Antibody Fv variants against ribosomal protein S6

The target is 30S ribosomal protein S6 from Phascolarctobacterium.

Target sequence: MRKEYEMVFIVKPIEKKQFEVAIQKIENIITDNGDDIKVTERWGKKHIAYQINGFNEGLFAFIIFQAEDKTVKNLEKMINHTDEIIQNMIIRKEMESSKQLYRLK

Starting Fv, with heavy and light chains each numbered sequentially: VH: EVQLVESGGGLVKPGGSLRLSCAASGYNFGLYFLHWVRQAPGKGLEWIGYILPGLYFVHYNEKFKTRFTISVDKAKNSAYLQMNSLRAEDTAVYYCTRAPGVRSSFDYWGQGTLVTVSS VL: DIQMTQSPSSLSASVGDRVTITCRASEDVENHLAWYQQKPGKVPKLLIYDANKLKTGVPSRFSGTGSGTDYTLTISSLQPEDVATYFCQQYVLLDATFGQGTKLEIK

This is the structural model for those sequences.
Amino acid sequence: MRKEYEMVFIVKPIEKKQFEVAIQKIENIITDNGDDIKVTERWGKKHIAYQINGFNEGLFAFIIFQAEDKTVKNLEKMINHTDEIIQNMIIRKEMESSKQLYRLK
Amino acid sequence: EVQLVESGGGLVKPGGSLRLSCAASGYNFGLYFLHWVRQAPGKGLEWIGYILPGLYFVHYNEKFKTRFTISVDKAKNSAYLQMNSLRAEDTAVYYCTRAPGVRSSFDYWGQGTLVTVSS
Amino acid sequence: DIQMTQSPSSLSASVGDRVTITCRASEDVENHLAWYQQKPGKVPKLLIYDANKLKTGVPSRFSGTGSGTDYTLTISSLQPEDVATYFCQQYVLLDATFGQGTKLEIK
């Protein structure tokens, strides 16, 4: 059964090309499973309260998608092997509360 | 039970600094957005900014971003609002409140802590 | 930056009256709109989220309607305990913004 998810992820602020590649990888995993992307937003460069891997800024993106749970597992696997993605959080939307899934690298 | 408890308010002279704390309990601190909102006496609510503790990302209302800094101590399940160069118009009750997602309303509020900026 | 404008700024009504409060956004907020109640001396409390969804534990006399830029909070039969200031808030963008508030009093 497909559920709605919100995802925020952070890419190293080195090259915009890496940012676009990371967005495309995530979108491809969602669409390759036959799932739907509702929104993709590029939030751009933003400050991080504490340094992550020596970075105090990152390139932020936000995606809303509707997918099966296995798509989320596939996203987690890809993110775990993608050095340019330094943090992410995936939130499953429900009525008054969300069950939150996220991965720190 | 979800609880948010603000502290650190008080009287400060114009130009001074003050650090507010928000102690969170009853939920996974890293997974929810924590927002700061203020309310001047007899006035409306004004959003200051947020932090997502699990990702350490922070965002500010442009009005405040040069004078106010939001931070966290994940080990203490606490967020902080550092306020510098305070002015009389910064006199307000300061609340911390949480949101479960990016496009989400504020589901739990602290009791607030009063900051008075006066000579 | 999305501006939120509430009408009226204040009103007085009698117990049992139907009360409506409106909130207009400067841009489409896509039903990402909440209503809060703040009783005198108390903290804000969420009543309605996503324009029309009632928070658990909120009396059914409260309802929300609207879409796009125009939203309405309705109290179908005003009760004495509903004396409060009511705020709308949008959350479609990174920046949350609140309406200026509507004070509701009992005649």
């Amino acid at each position: 059964m497909r559920k709605e998810y919100e995802m925020v992820f952070i890419v190293k602020p080195i090259e915009k090309k890496q940012f676009e590649v990371a967005i495309q990888k995530i979108e491809n995993i969602i669409t390759d499973n036959g799932d739907d992307i509702k929104v993709t937003e590029r939030w751009g460069k933003k400050h991080i309260a504490y340094q992550i891997n020596g970075f105090n800024e990152g390139l932020f993106a936000f995606i809303i998608f509707q997918a099966e749970d296995k798509t989320v597992k596939n996203l987690e696997k890809m993110i775990n092997h993608t050095d340019e993605i330094i943090q992410n959080m995936i939130i499953r939307k429900e009525m008054e509360s969300s069950k939150q899934l996220y991965r720190l690298k | 039970e979800v609880q948010l408890v603000e502290s650190g308010g008080g009287l400060v002279k114009p130009g001074g600094s003050l650090r507010l704390s928000c102690a969170a309990s009853g939920y996974n601190f890293g997974l929810y957005f924590l927002h700061w909102v203020r309310q001047a006496p007899g006035k409306g609510l004004e959003w200051i900014g947020y932090i997502l503790p699990g990702l350490y990302f922070v965002h500010y209302n442009e009005k405040f971003k040069t004078r106010f800094t939001i931070s966290v101590d994940k080990a203490k399940n606490s967020a902080y609002l550092q306020m510098n160069s305070l002015r009389a118009e910064d006199t307000a009750v300061y609340y911390c409140t949480r949101a479960p997602g990016v496009r989400s309303s504020f589901d739990y509020w602290g009791q607030g802590t009063l900051v008075t900026v006066s000579s | 930056d999305i501006q939120m404008t509430q009408s009226p700024s204040s009103l007085s009504a009698s117990v049992g009256d139907r009360v409506t409060i409106t909130c207009r956004a400067s841009e489409d907020v896509e039903n990402h709109l909440a209503w809060y109640q703040q009783k005198p001396g108390k903290v804000p409390k969420l009543l309605i989220y996503d324009a029309n969804k009632l928070k658990t534990g909120v009396p059914s006399r409260f309802s929300g309607t609207g879409s796009g830029t125009d939203y309405t909070l309705t109290i179908s039969s005003l009760q004495p305990e509903d004396v409060a200031t009511y705020f709308c808030q949008q959350y479609v963008l990174l920046d949350a913004t609140f309406g200026q508030g509507t004070k509701l009093e009992i005649k």

All structures here, and all gains, losses or ties in binding, are computed rather than measured.

1. Heavy p.Gly54Leu replaces a CDR-H2 glycine that only grazes target Gln87. Of the starting design and the variant, the better predicted binder is the variant, which becomes the parent. Heavy Leu54 rests against target Met89 and Arg103, probably burying surface that glycine leaves open.

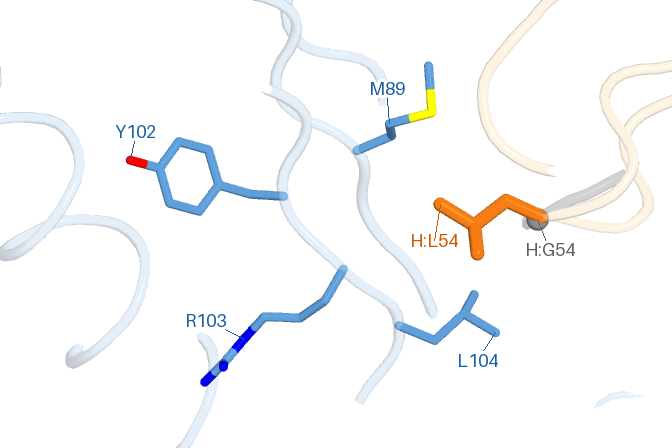
Heavy p.Gly54Leu, with the old residue in gray, the new in orange, and target residues including Met89 and Arg103 in blue. Each close-up shows one of several predicted models, with close polar atoms joined by dashes; the text counts only contacts that most of the models share.

2. Heavy p.Pro100Arg and p.Ser105Pro alter CDR-H3, where the proline touches target Lys99 and the serine has no lasting contact. Computed binding is tighter, and both mutations carry forward. Heavy Arg100 lies against target Ile91 and Gln100 and hydrogen-bonds to the backbone of target Arg92 and Glu94, while heavy Pro105 meets target Met95. Either set of contacts could account for the gain.

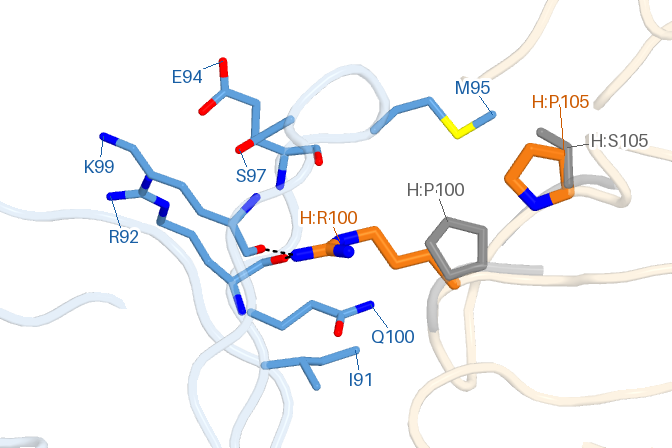
Heavy p.Pro100Arg and p.Ser105Pro with target Ile91, Arg92, Glu94, Met95 and Gln100.

3. Heavy p.Pro105Ile and light p.Leu94Phe change residues that sit on target Met95 and Trp43, respectively. The variant is expected to bind far worse, so the parent stays. It cannot be placed reliably on the target, leaving no contacts to show which mutation is responsible.

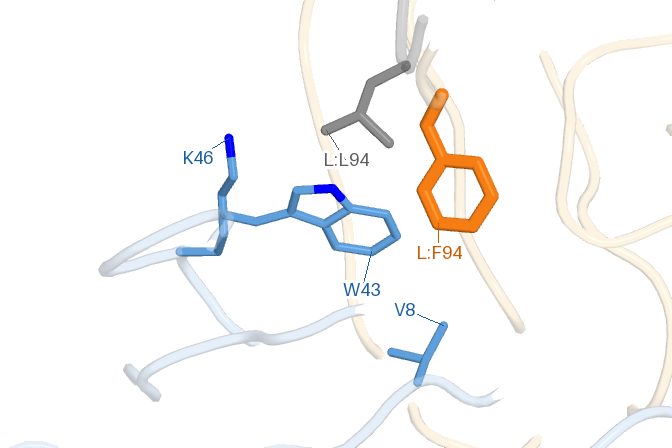
Light p.Leu94Phe with target Val8, Trp43 and Lys46.

4. Heavy p.Tyr32Gln replaces a CDR-H1 tyrosine that touches and hydrogen-bonds to target Gln100, and heavy p.Leu55Thr replaces a CDR-H2 leucine against target Val8, Gln87 and Asn88. Predicted affinity declines steeply from the parent, and both are dropped. No dependable binding mode emerges. Lost packing from the ring or the leucine is a possible cause.

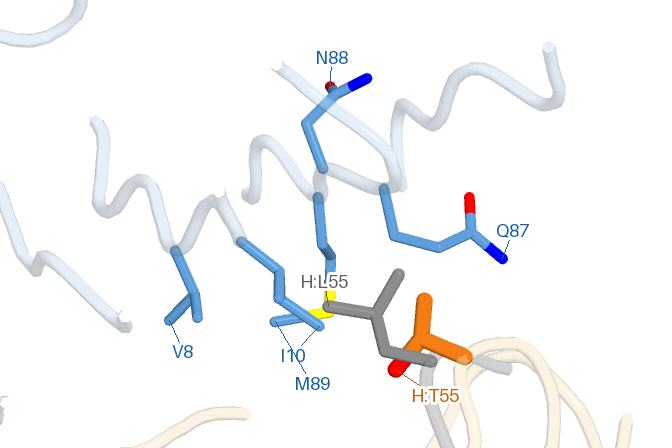
Heavy p.Leu55Thr with target Val8, Gln87 and Asn88.

5. Heavy p.Phe57Tyr adds a hydroxyl to a CDR-H2 ring lying against target Trp43, Lys46 and Phe60. The mutation impairs modelled binding and is not kept. Tyrosine has the same neighbours, though heavy Tyr32 loses its hydrogen bond to target Gln100. The hydroxyl may be costly to bury in this largely aromatic setting.

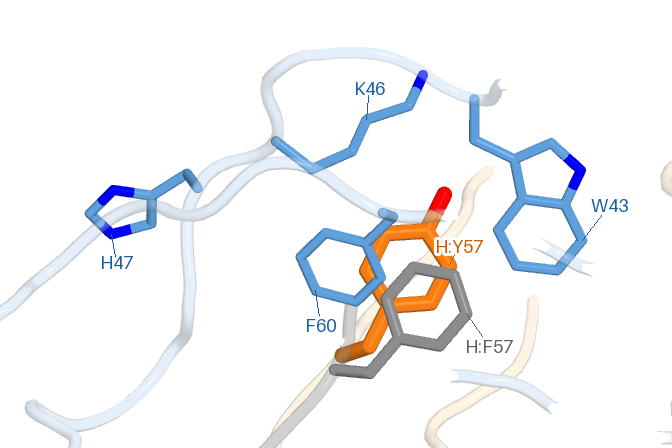
Heavy p.Phe57Tyr with target Trp43, Lys46 and Phe60.

6. Heavy p.His59Gln comes with heavy p.Arg103Ile. The CDR-H2 histidine brushes target Lys46, while the CDR-H3 arginine covers target Val39, Phe62 and Ile64 and forms a salt bridge with target Glu41. Of parent and variant, the better predicted binder is the parent, which stays. Heavy Gln59 remains marginal. Heavy Ile103 retains the position's backbone hydrogen bonds to target Glu6 and Lys93 but loses target Val39 and the salt bridge, plausibly the greater cost.

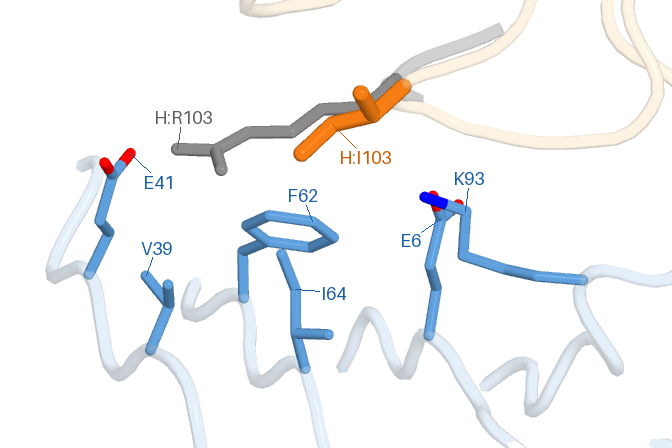
Heavy p.Arg103Ile with target Val39, Glu41, Phe62 and Ile64.

7. Light p.Leu94Glu replaces the CDR-L3 leucine on target Trp43. Computed binding is much weaker, and the mutation is discarded. The modelled complex is too uncertain to give contacts, but a carboxylate is probably a poor substitute for hydrocarbon against the indole ring.

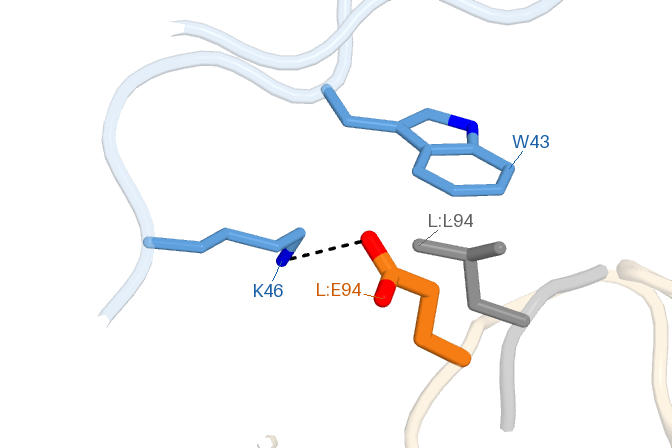
Light p.Leu94Glu with target Trp43 and Lys46.

8. Heavy p.Tyr56Phe removes the hydroxyl from a CDR-H2 residue that leans on target Ala49 and Tyr50 and shares a backbone hydrogen bond with that alanine. The variant is expected to bind about equally, and the parent stays. Phenylalanine preserves these contacts, suggesting that the hydroxyl contributes little.

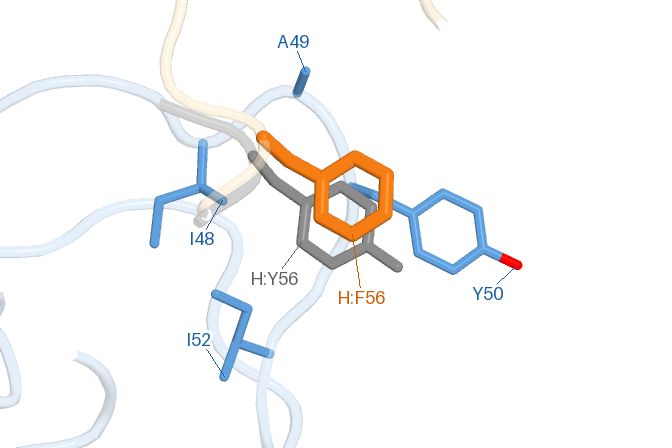
Heavy p.Tyr56Phe with target Ala49 and Tyr50.

9. Heavy p.Phe57Ile and p.Arg103Met replace the ring beside target Trp43, Lys46 and Phe60 and the charge paired with target Glu41. Predicted affinity falls far below the parent's, and neither is kept. The Fv shifts, bringing heavy Ile57 to target Glu6 and Ile91, and heavy Met103 to target Lys73 and Glu76. One or both original residues likely help fix its position.

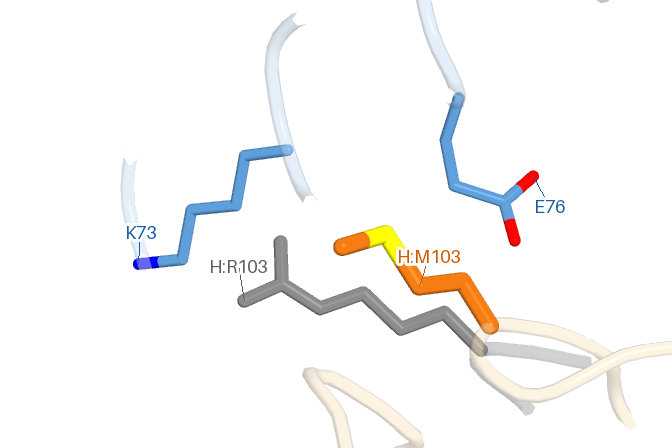
Heavy p.Arg103Met with target Lys73 and Glu76, the parent superimposed on the variant's pose.

10. Heavy p.Leu55Asn and p.Phe57Leu alter CDR-H2, where the leucine meets target Val8, Gln87 and Asn88, and the phenylalanine meets target Trp43, Lys46 and Phe60. The pair severely impairs modelled binding and is dropped. Heavy Asn55 keeps only target Gln87, and heavy Leu57 only target Phe60. The loop apparently covers too little of the target's nonpolar sheet.

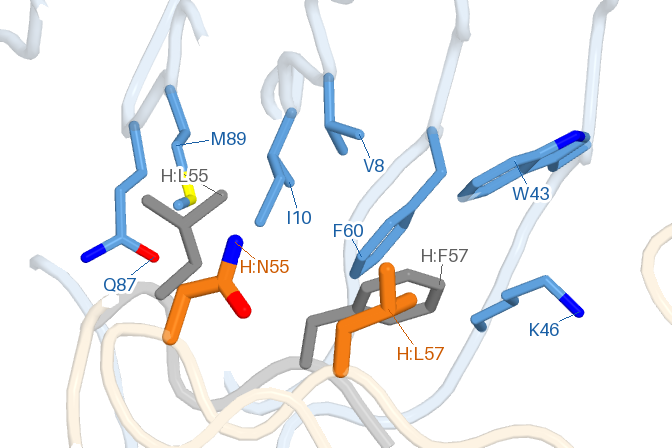
Heavy p.Leu55Asn and p.Phe57Leu with target Val8, Trp43, Phe60 and Gln87.

11. Heavy p.Val102Ile enlarges a CDR-H3 valine that touches target Trp43 and Phe62 and hydrogen-bonds through its backbone to target Glu6. Light p.Tyr49Ala removes a framework ring lying on target Met95. Of the two designs, the parent is by far the better predicted binder and stays. The variant has no trustworthy placement, so crowding by isoleucine and loss of the ring both remain possible causes.

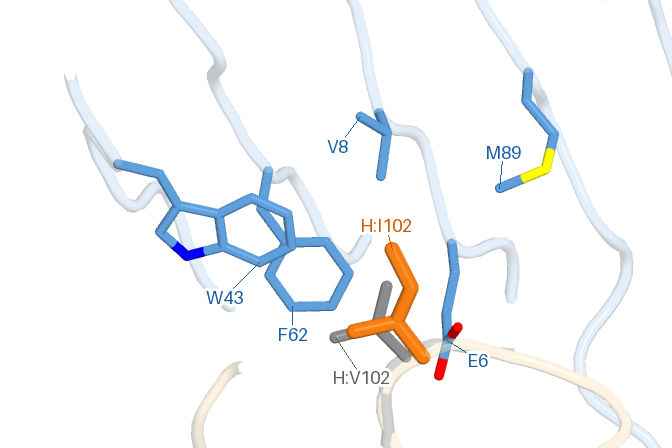
Heavy p.Val102Ile with target Glu6, Trp43 and Phe62.

12. Heavy p.Arg100Gly removes the side chain that contacts target Ile91 and Gln100 and bonds to the backbone of target Arg92 and Glu94. Computed binding is much weaker, so arginine is retained. Glycine only skims target Ile91 and Lys99, and heavy Leu31, Tyr32 and Asp107 also lose contacts. Arginine's reach and hydrogen-bond donors seem to secure this stretch of the target.

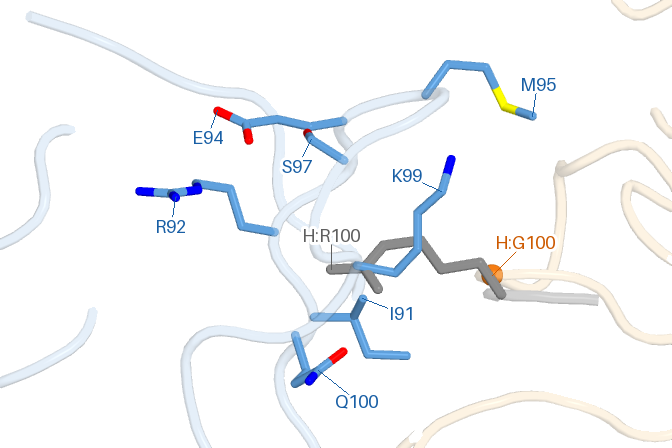
Heavy p.Arg100Gly with target Ile91, Arg92, Glu94 and Gln100.

13. Heavy p.Pro105Ile, now alone, replaces the proline on target Met95. The variant is expected to bind far worse and is set aside. Isoleucine still touches that methionine, so the local contact does not explain the result. Heavy Leu31 and Tyr32 lose target Tyr102 and Gln100, suggesting that proline's rigidity may support the wider interface.

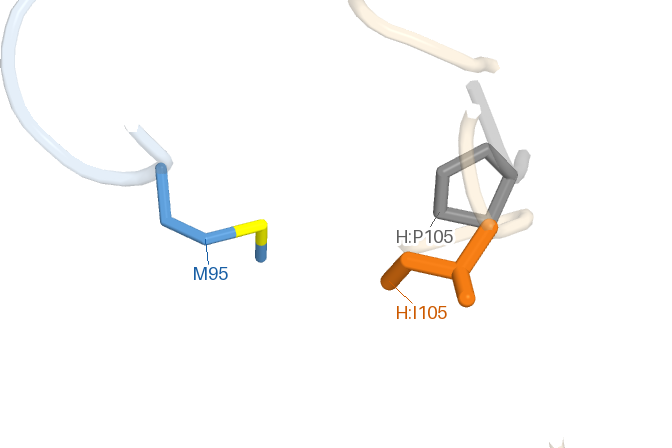
Heavy p.Pro105Ile with target Met95.

14. Heavy p.Tyr56Gly removes the whole side chain resting on target Ala49 and Tyr50. Predicted affinity improves, and the variant becomes the parent. The backbone bond to target Ala49 persists, and the backbones of heavy Gly56 and Pro53 now hydrogen-bond to target Tyr50. Glycine may let the two loops fit more closely, outweighing contacts lost at heavy Leu31 and Tyr32.

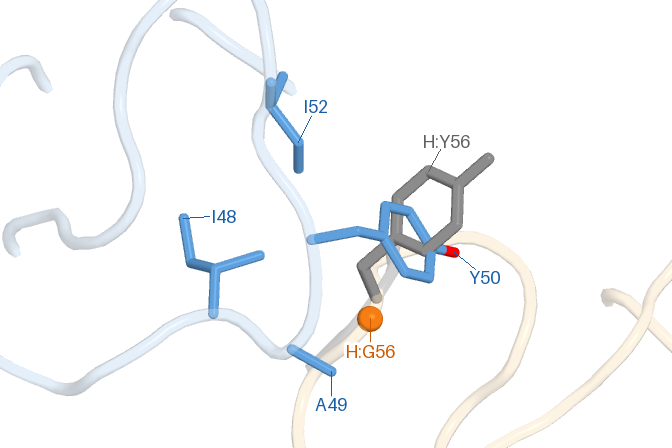
Heavy p.Tyr56Gly with target Ala49 and Tyr50.

15. Heavy p.Gly56Ile adds a branched side chain where the backbone bonds to target Ala49 and Tyr50. The mutation impairs modelled binding, so glycine stays. Isoleucine touches target Ala49, but the hydrogen bonds from this position and heavy Pro53 disappear. Branching so near the main chain probably obstructs the close fit.

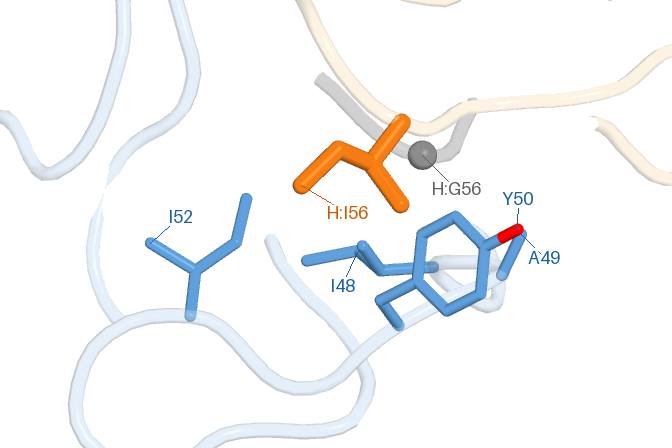
Heavy p.Gly56Ile with target Ala49 and Tyr50.

16. Heavy p.Val58Ile extends a CDR-H2 valine just within reach of target Ala49, and light p.His32Tyr replaces a CDR-L1 histidine with no consistent contact. Of the two designs, the better predicted binder is the variant, the new parent. Heavy Ile58 settles against target His47 and Ala49, light Tyr32 grazes target Ile64 and Lys93, and heavy Phe57 gains target Val8 and Ile10. Fuller CDR-H2 packing is a plausible reason, though neither mutation is tested alone.

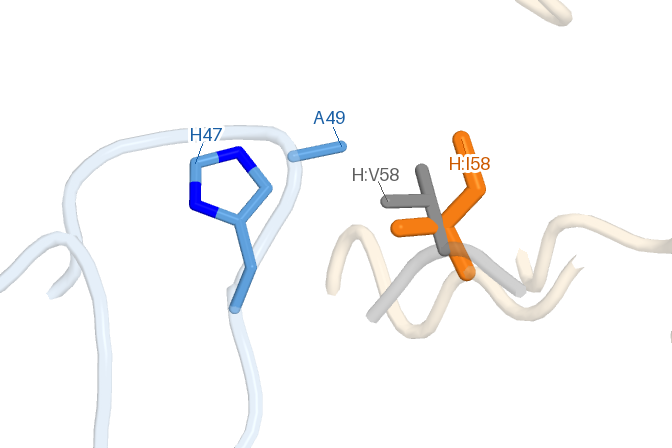
Heavy p.Val58Ile with target His47 and Ala49.

17. Heavy p.Leu31Lys replaces a CDR-H1 leucine on target Tyr102, and light p.Asn52Ser changes a CDR-L2 residue without a stable target partner. Computed binding is weaker, and both are dropped. Heavy Lys31 lies on target Met89 instead, light Ser52 gains no contact, and heavy His59 loses a hydrogen bond to target Lys46. Placing a charge against nonpolar surface may be the cost.

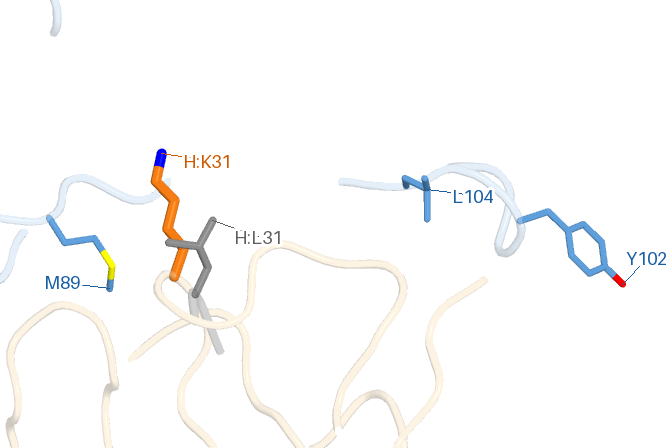
Heavy p.Leu31Lys with target Met89, Tyr102 and Leu104.

The best design overall is variant 16, predicted to bind far better than the starting Fv through a confidently modelled interface. It carries heavy p.Gly54Leu, p.Tyr56Gly, p.Val58Ile, p.Pro100Arg and p.Ser105Pro, and light p.His32Tyr.

Final sequence: VH: EVQLVESGGGLVKPGGSLRLSCAASGYNFGLYFLHWVRQAPGKGLEWIGYILPLLGFIHYNEKFKTRFTISVDKAKNSAYLQMNSLRAEDTAVYYCTRARGVRSPFDYWGQGTLVTVSS VL: DIQMTQSPSSLSASVGDRVTITCRASEDVENYLAWYQQKPGKVPKLLIYDANKLKTGVPSRFSGTGSGTDYTLTISSLQPEDVATYFCQQYVLLDATFGQGTKLEIK

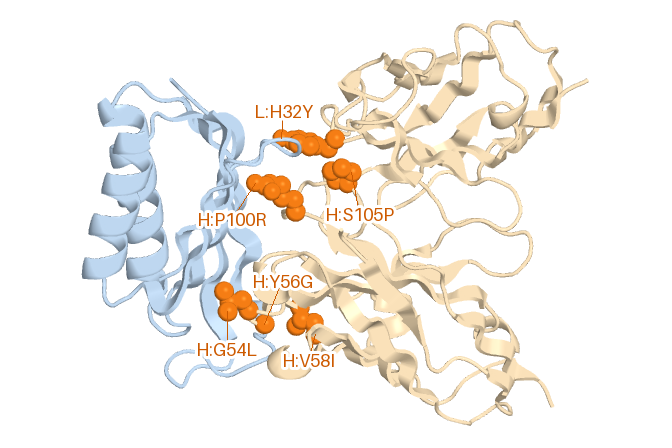
The final complex, with the target in pale blue, the Fv in pale orange and side chains that differ from the start as orange spheres.

The predictions favor nonpolar cover for the target's sheet. In the final model, heavy Leu54 and Leu55 meet target Leu104, with the latter also on target Met89, and heavy Phe57 lies over target Val8, Ile10 and Phe60. Heavy Val102 and light Leu94 share target Trp43. Beside target Ala49 and Tyr50, the preference is for glycine at heavy 56, which permits backbone hydrogen bonding, with heavy Ile58 alongside. In CDR-H3, the predictions favor heavy Arg100 reaching the backbone of target Arg92, a rigid heavy Pro105 beside target Met95 and, on the evidence of paired mutations only, heavy Arg103 opposite target Glu41.

They disfavor a negative charge at light 94, a hydroxyl on heavy Phe57, isoleucine at heavy 56 or 105, and loss of the heavy Arg100 side chain. Polar or charged replacements for heavy Leu55 and Leu31 also look unfavorable, although each is seen only alongside another mutation.